# Side-chain replacements in an antibody against a Urm1 family protein

The starting design is an antibody Fv, with a heavy chain (HC) and a light chain (LC). It is modelled against a ubiquitin related modifier 1 (Urm1) family protein from Ruminiclostridium papyrosolvens. All structures and outcomes here come from computation, not experiment.

Target: MVNVEVSKAICDIGTRQIENSNITISEMLNLLSQESEVFRRNVFTEENEISSHILIFVNSSDYRAKGGADYVLNDNDDIKILALLGGG

Starting design: VH: EVQLVESGGGLVQPGGSLRLSCAASGFTLSDYFIHWVRQAPGKGLEWVASIRPKYGIKSYADSVKGRFTISADTSKNTAYLQMNSLRAEDTAVYYCARSDPKIIESELVAIPGAYDYWGQGTLVTVSS VL: DIQMTQSPSSLSASVGDRVTITCRASQSISSYLAWYQQKPGKAPKLLIYSASSLQSGVPSRFSGSRSGTDFTLTISSLQPEDFATYYCQQTYIISATFGQGTKVEIK

Here is the predicted structure of the unmutated complex.
């Protein structure tokens, strides 16, 4: 079971639990995007890349230090998806 | 000792280009935001652009979008500002500065933070 | 964009005076405001961050406070080295905005 917390600045979906811990960060983001179009628009660019205004932490570490979007989720992982305020 | 040193300023004609460098020492560049702030003669401070190299974050003031490009080379611990299509109103001292981002856990957001260290500045003069 | 309105534009004061400079944000920025000191020909120097926190190495005569979107820098007893220009800056969003500055001059 993986807990995913999403900033209200991105989308008001709160915390989600994901039963399948064998998926990647990229696959997790796609699942959340299927649930919410607002999430999709705020997290991904038009080129389907993760927006530079989005920070993703895996157990308090930035996901890029863990191999980036290809990181495979483990049971009891705690994922936090944050927004950098402002910008454009 | 934390230091930022700008270089690359000079005299250039309107429409010309310059590349400014911001060499960092005493800290790892990719752990911070790096900002460019300019100050026209006798005027106040104006934010120009920011980069967070670790995340590839770049942001620009409207007055420079499409003309200026911020970048970083983490192997050289240096940020750059490529300035193209320069105009007279771009004449200023250009400072680079860093900030340590803050995460507001209760809101799951990040903010840029205060600019705790600044370089000495480099003068850019755009004149016929 | 978040506008920062700083007042006064200039003031004259004597050594030993209490000096107060104000800055108003056009919208809520929580406490994420910084104050800088700048002397002629020099880069700005951070004095106060997060509205009221004193930067390391800054004398305790400098203090900051917040009431809603109104922010205040106070110098409790002005010293000769404090004659400078002061700027506020919102540090809340990446597109930073500065107040227009307050020049503190010798009376």

Numbering runs sequentially along each chain. CDR-H3 lies along the target's last strand and tail, where HC L108 and HC A110 make backbone hydrogen bonds. CDR-H2 covers the area around target L55 and R64, while CDR-L3 meets target L85 and G86. Each mutant is built on, and compared with, the best design so far.

## HC E105L

Would E to L at HC position 105 be a step backward? Prediction: yes, binding worsens sharply.

HC E105, in CDR-H3, forms a salt bridge with target K80. Leucine has no charge to offer that lysine, which may be why the mutant has no reliable pose.

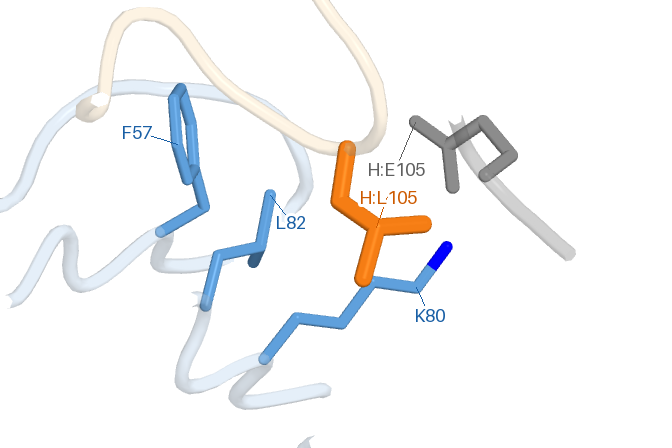
HC E105L laid onto the earlier pose near target F57, K80 and L82, with the old side chain gray, the new one orange and the target blue. Each close-up shows one of several predicted models, with close polar atoms joined by dashes; the description keeps to bonds found in a majority of the models.

## HC S59R and HC E107L

What is the verdict on S to R at HC position 59 with E to L at HC position 107? Prediction: strongly detrimental.

HC S59 only grazes target G88, while HC E107 has a backbone hydrogen bond to target S7. No convincing complex emerges, and either replacement could be responsible.

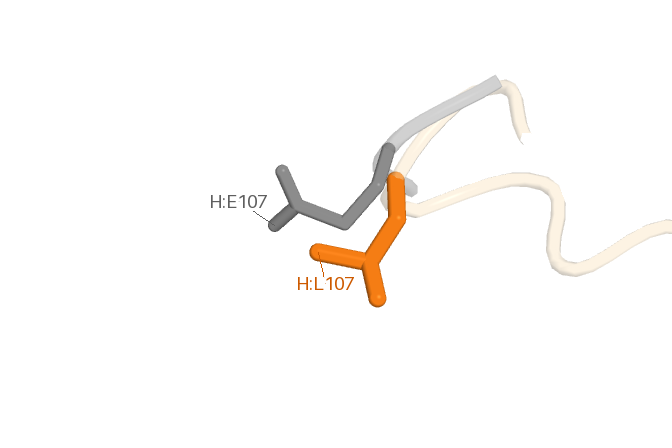
HC E107L, with no target residue close enough to draw.

## HC I57R and LC S95F

Does binding rise after I to R at HC position 57 and S to F at LC position 95? Prediction: no, it falls steeply.

HC I57 rests against target S52 and L84, and LC S95 has no lasting contact. The mutant's placement is uncertain. A charge beside that leucine could be costly, but so could the added bulk in CDR-L3.

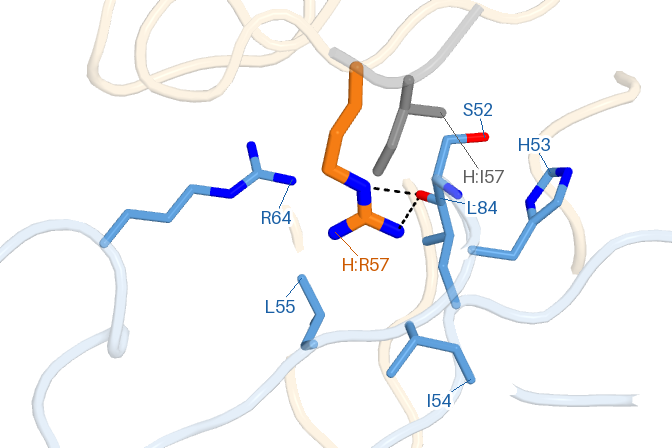
HC I57R among target S52, H53, L55, R64 and L84.

## HC G56D

If G to D were made at HC position 56, would binding suffer? Prediction: no, it would hold steady.

This CDR-H2 glycine skims target S52 and R64. Aspartate forms no salt bridge with the arginine. HC K54 loses its backbone bond to target R64 and HC Y55 leaves target L55, at little apparent cost.

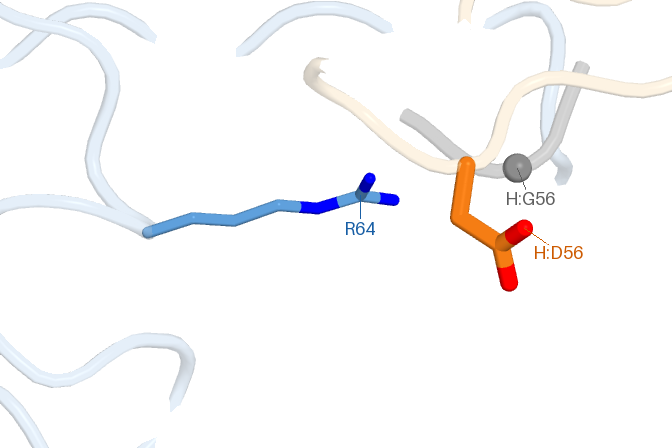
HC G56D beside target R64.

## HC A110L

Can the mutant with A to L at HC position 110 out-bind the best design so far? Prediction: yes, by a wide margin.

Leucine keeps alanine's backbone bonds to target A83 and L85 and its contact with L84, and also reaches target L55. Filling this hydrophobic space probably explains the gain, even though HC K54 loses its bond to target R64. The replacement is carried forward.

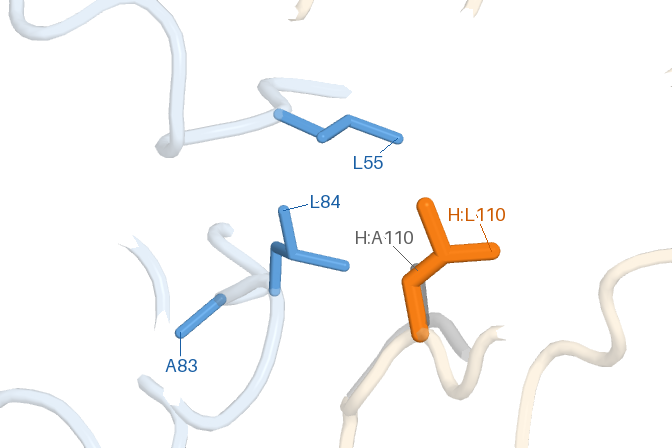
HC A110L with target L55, A83 and L84.

## HC E105Y

Would Y in place of E at HC position 105 set the binder back? Prediction: yes, binding worsens.

The salt bridge to target K80 disappears, and tyrosine finds no stable contact. HC L110 also loses its backbone bond to target L85. Two uncharged substitutes have now fared poorly, suggesting that the charge matters.

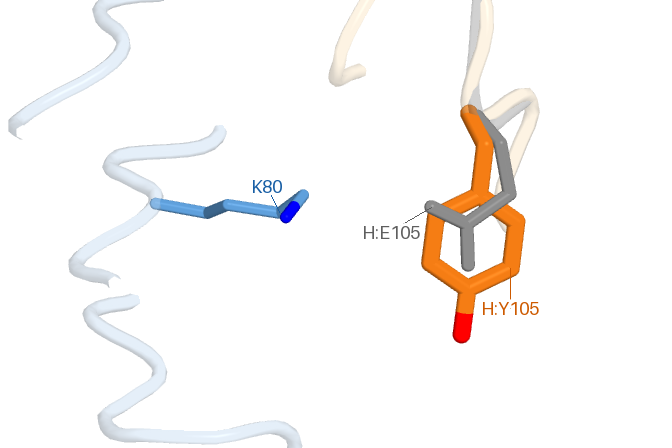
HC E105Y near target K80.

## HC G56S and HC E107V

What is the verdict on G to S at HC position 56 plus E to V at HC position 107? Prediction: very detrimental.

Serine still brushes target S52 and R64, and valine keeps the backbone bond to target S7. Only the bond from HC L110 to target L85 goes, so the contacts hardly explain the drop. Losing the acid at HC 107 is a suspect, though it is not tested alone.

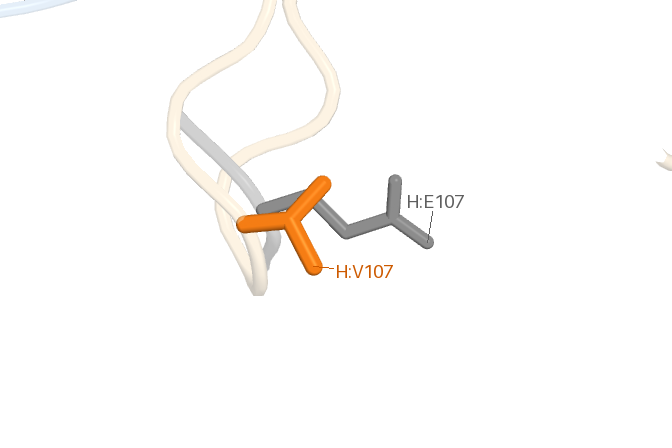
HC E107V, with no target residue in drawing range.

## HC G56V

Does G to V at HC position 56 raise binding? Prediction: no, it stays flat.

Like glycine, valine only skims target S52 and R64, although HC I57 slips off target L84. This peripheral position seems to tolerate quite different side chains.

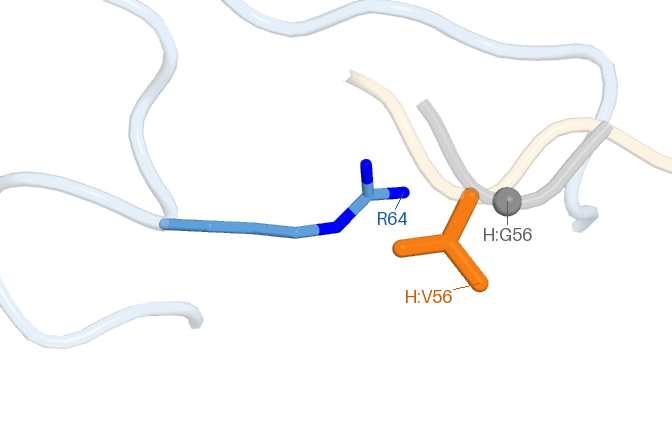
HC G56V beside target R64.

## HC E107D and LC I93T

Would binding suffer from E to D at HC position 107 and I to T at LC position 93? Prediction: no, it would hold steady.

Aspartate preserves the charge and the backbone bond to target S7. Threonine, branched like isoleucine, still lies against target L85 and G86. LC S95 gains a hydrogen bond to the target G86 backbone, while HC L110 loses its bond to target L85.

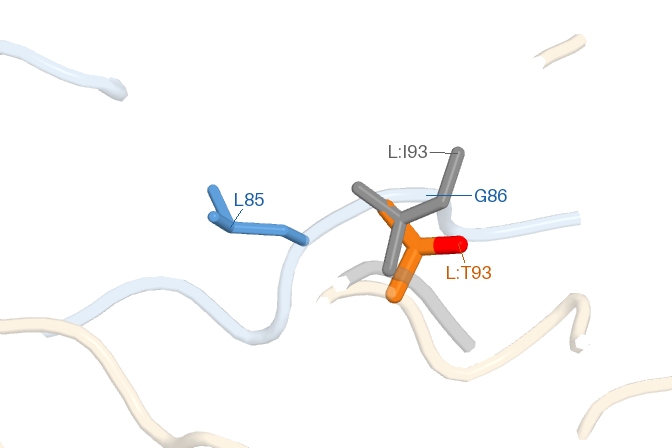
LC I93T against target L85 and G86.

## HC E107D and LC S31D

Can E to D at HC position 107 with S to D at LC position 31 beat the best design so far? Prediction: no, it ties.

The bond to target S7 persists, and LC 31, in CDR-L1, has no regular contact as either residue. HC L110 again loses its bond to target L85, so that loss alone seems affordable.

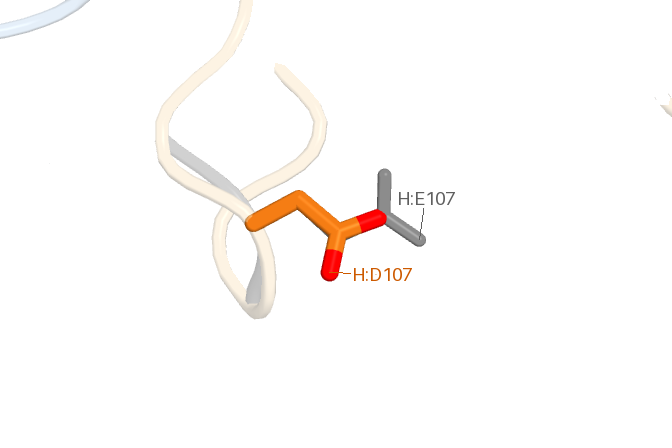
HC E107D, with no target residue near enough to show.

## HC L110R

Is L to R at HC position 110 a step backward? Prediction: yes, a large one.

Leucine sits against target L55 and L84, whereas arginine leaves no dependable pose. This hydrophobic patch probably cannot accommodate a long, charged side chain.

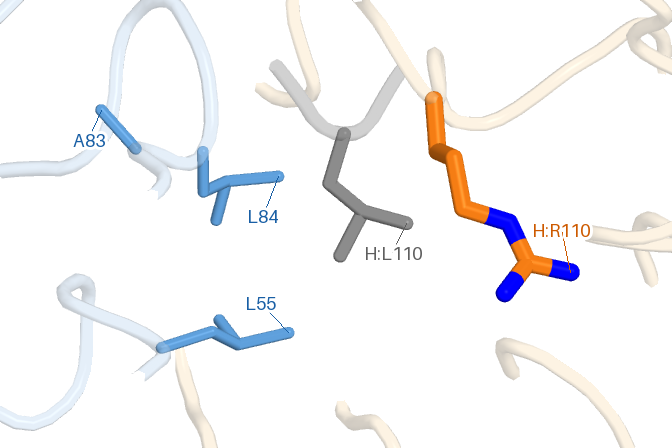
HC L110R laid onto the earlier pose, with target L55, A83 and L84.

## LC S30G

What is the verdict on S to G at LC position 30? Prediction: neutral.

Neither residue holds on to the target, so the serine side chain appears dispensable. The bond between HC L110 and target L85 drops out once more.

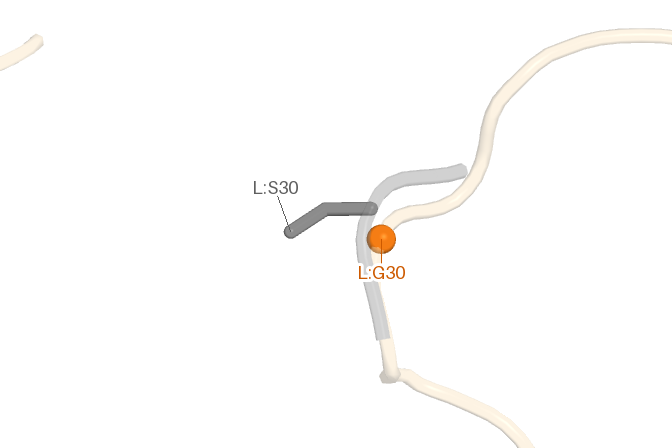
LC S30G, with no target residue close enough to draw.

## HC A114E and LC S30D

Does binding rise after A to E at HC position 114 and S to D at LC position 30? Prediction: yes, it rises.

Neither position makes steady target contact, before or after. Elsewhere, HC I111 settles against target L85 and HC I57 leaves target L84. The added acids may act through loop shape or longer-range electrostatics, but their contributions cannot be separated. Both are carried forward.

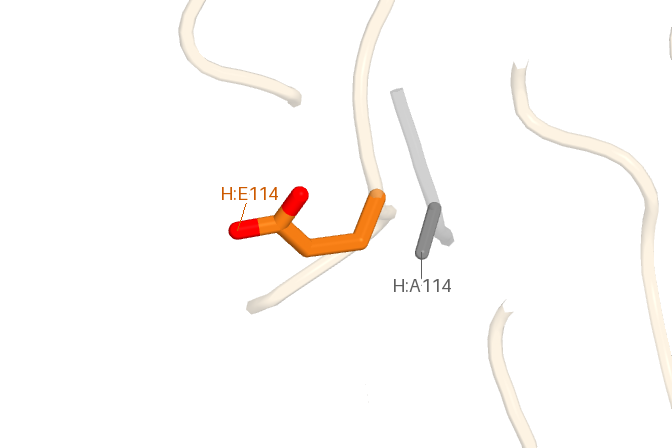
HC A114E, with no target residue in drawing range.

## HC Y55W and HC V109G

Would Y to W at HC position 55 and V to G at HC position 109 hurt binding? Prediction: yes, severely.

Tyrosine lies against target L55, F57 and D62. Tryptophan retains only L55, plus the backbone bond to target R64. Glycine gives up valine's packing on target L85, and HC F33 leaves target L84. Both sites lose contact, so either could drive the decline.

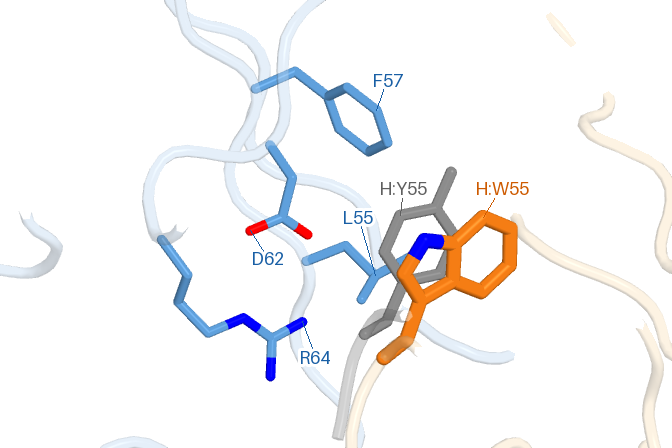
HC Y55W with target L55, F57, D62 and R64.

## HC K54N and HC V109Y

Can K to N at HC position 54 with V to Y at HC position 109 outdo the best design so far? Prediction: no, it falls far short.

Asparagine grazes target R64, where lysine has no steady contact. Tyrosine keeps target L85 and adds A9, and HC I57 returns to target L84. These extra contacts leave the loss unexplained, though a bulky ring might strain CDR-H3.

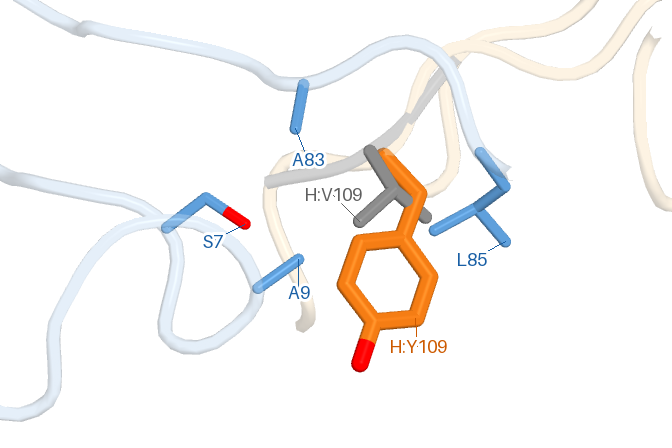
HC V109Y near target S7, A9, A83 and L85.

## HC L108K and LC I93F

Would L to K at HC position 108 and I to F at LC position 93 be a setback? Prediction: yes, binding worsens greatly.

Lysine keeps the backbone bonds and gains a salt bridge to target E5, but loses leucine's packing on target V6 and K80. HC I103 also leaves target F57. Phenylalanine extends its reach to target G87, and LC S95 bonds to target G86. Lost hydrophobic packing plausibly outweighs these gains, although the phenylalanine could share the blame.

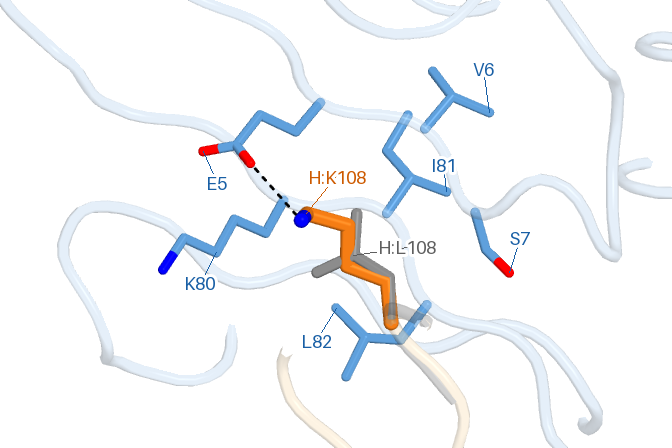
HC L108K among target E5, V6, S7, K80 and L82.

## HC R52L

What is the verdict on R to L at HC position 52? Prediction: beneficial.

This CDR-H2 position has no lasting target contact as either residue, and HC F33 loses its packing on target L84. The contacts do not explain the gain, but removing a long cation may help the neighbouring loops settle. The replacement is carried forward.

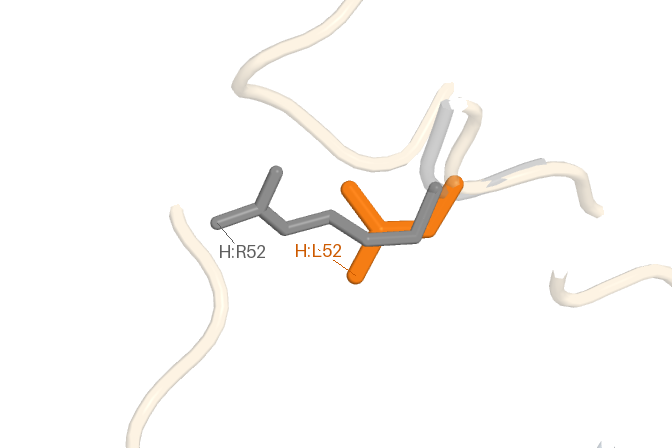
HC R52L, with no target residue near enough to show.

## HC F33G and HC S59R

Does binding rise with F to G at HC position 33 and S to R at HC position 59? Prediction: no, it falls sharply.

Glycine removes a CDR-H1 ring that brushes target L84. Arginine trades serine's hydrogen bond with target H53 for one to the target S52 backbone. HC K58 loses target H53, HC Y55 loses target D62, and HC L110 loses its bond to target L85. Either replacement could cause this widespread loosening.

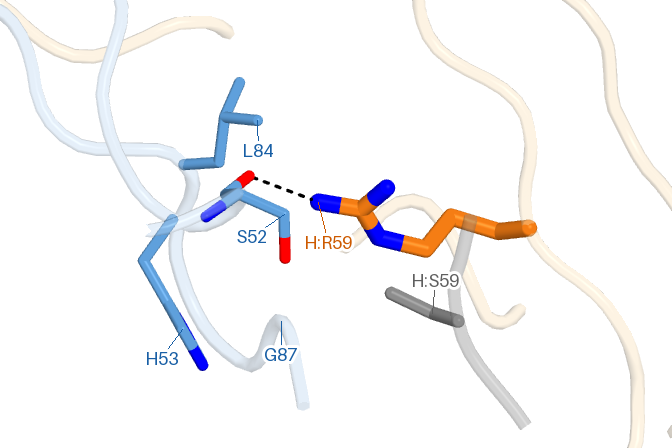
HC S59R near target S52, H53, L84 and G87.

## What this target wants

The best design overall carries HC R52L, HC A110L, HC A114E and LC S30D. It has a confidently modelled interface and is predicted to bind far better than the start.

Final design: VH: EVQLVESGGGLVQPGGSLRLSCAASGFTLSDYFIHWVRQAPGKGLEWVASILPKYGIKSYADSVKGRFTISADTSKNTAYLQMNSLRAEDTAVYYCARSDPKIIESELVLIPGEYDYWGQGTLVTVSS VL: DIQMTQSPSSLSASVGDRVTITCRASQSIDSYLAWYQQKPGKAPKLLIYSASSLQSGVPSRFSGSRSGTDFTLTISSLQPEDFATYYCQQTYIISATFGQGTKVEIK

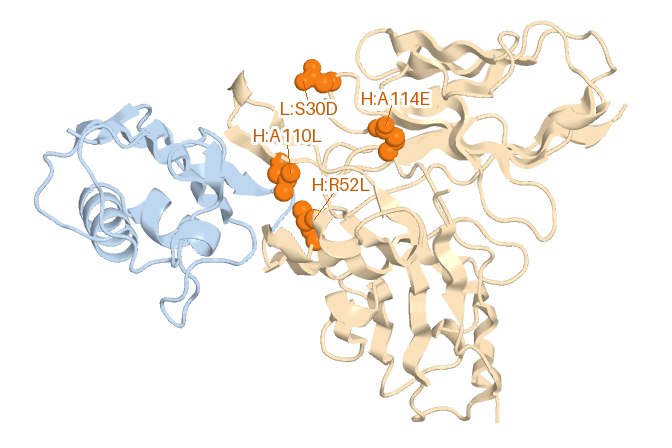
The final complex, with the target pale blue, the binder pale orange and the changed side chains as orange spheres.

The predictions favor a CDR-H3 that bonds to the target's backbone at A83 and L85 and covers the adjacent hydrophobic surface. The clearest preferences are leucine at HC 110, against target L55 and L84, and glutamate at HC 105, facing target K80. Paired replacements more tentatively support leucine at HC 108, valine at HC 109, tyrosine at HC 55, serine at HC 59 and an acid at HC 107. HC I111 and LC residues 92 to 94 enclose the tail around target L85.

Away from direct contact, the predictions favor leucine over arginine at HC 52, and the pair of acids at HC 114 and LC 30. They argue against removing the charge at HC 105, placing positive charges in the hydrophobic contacts, or assuming that extra contacts will improve predicted binding.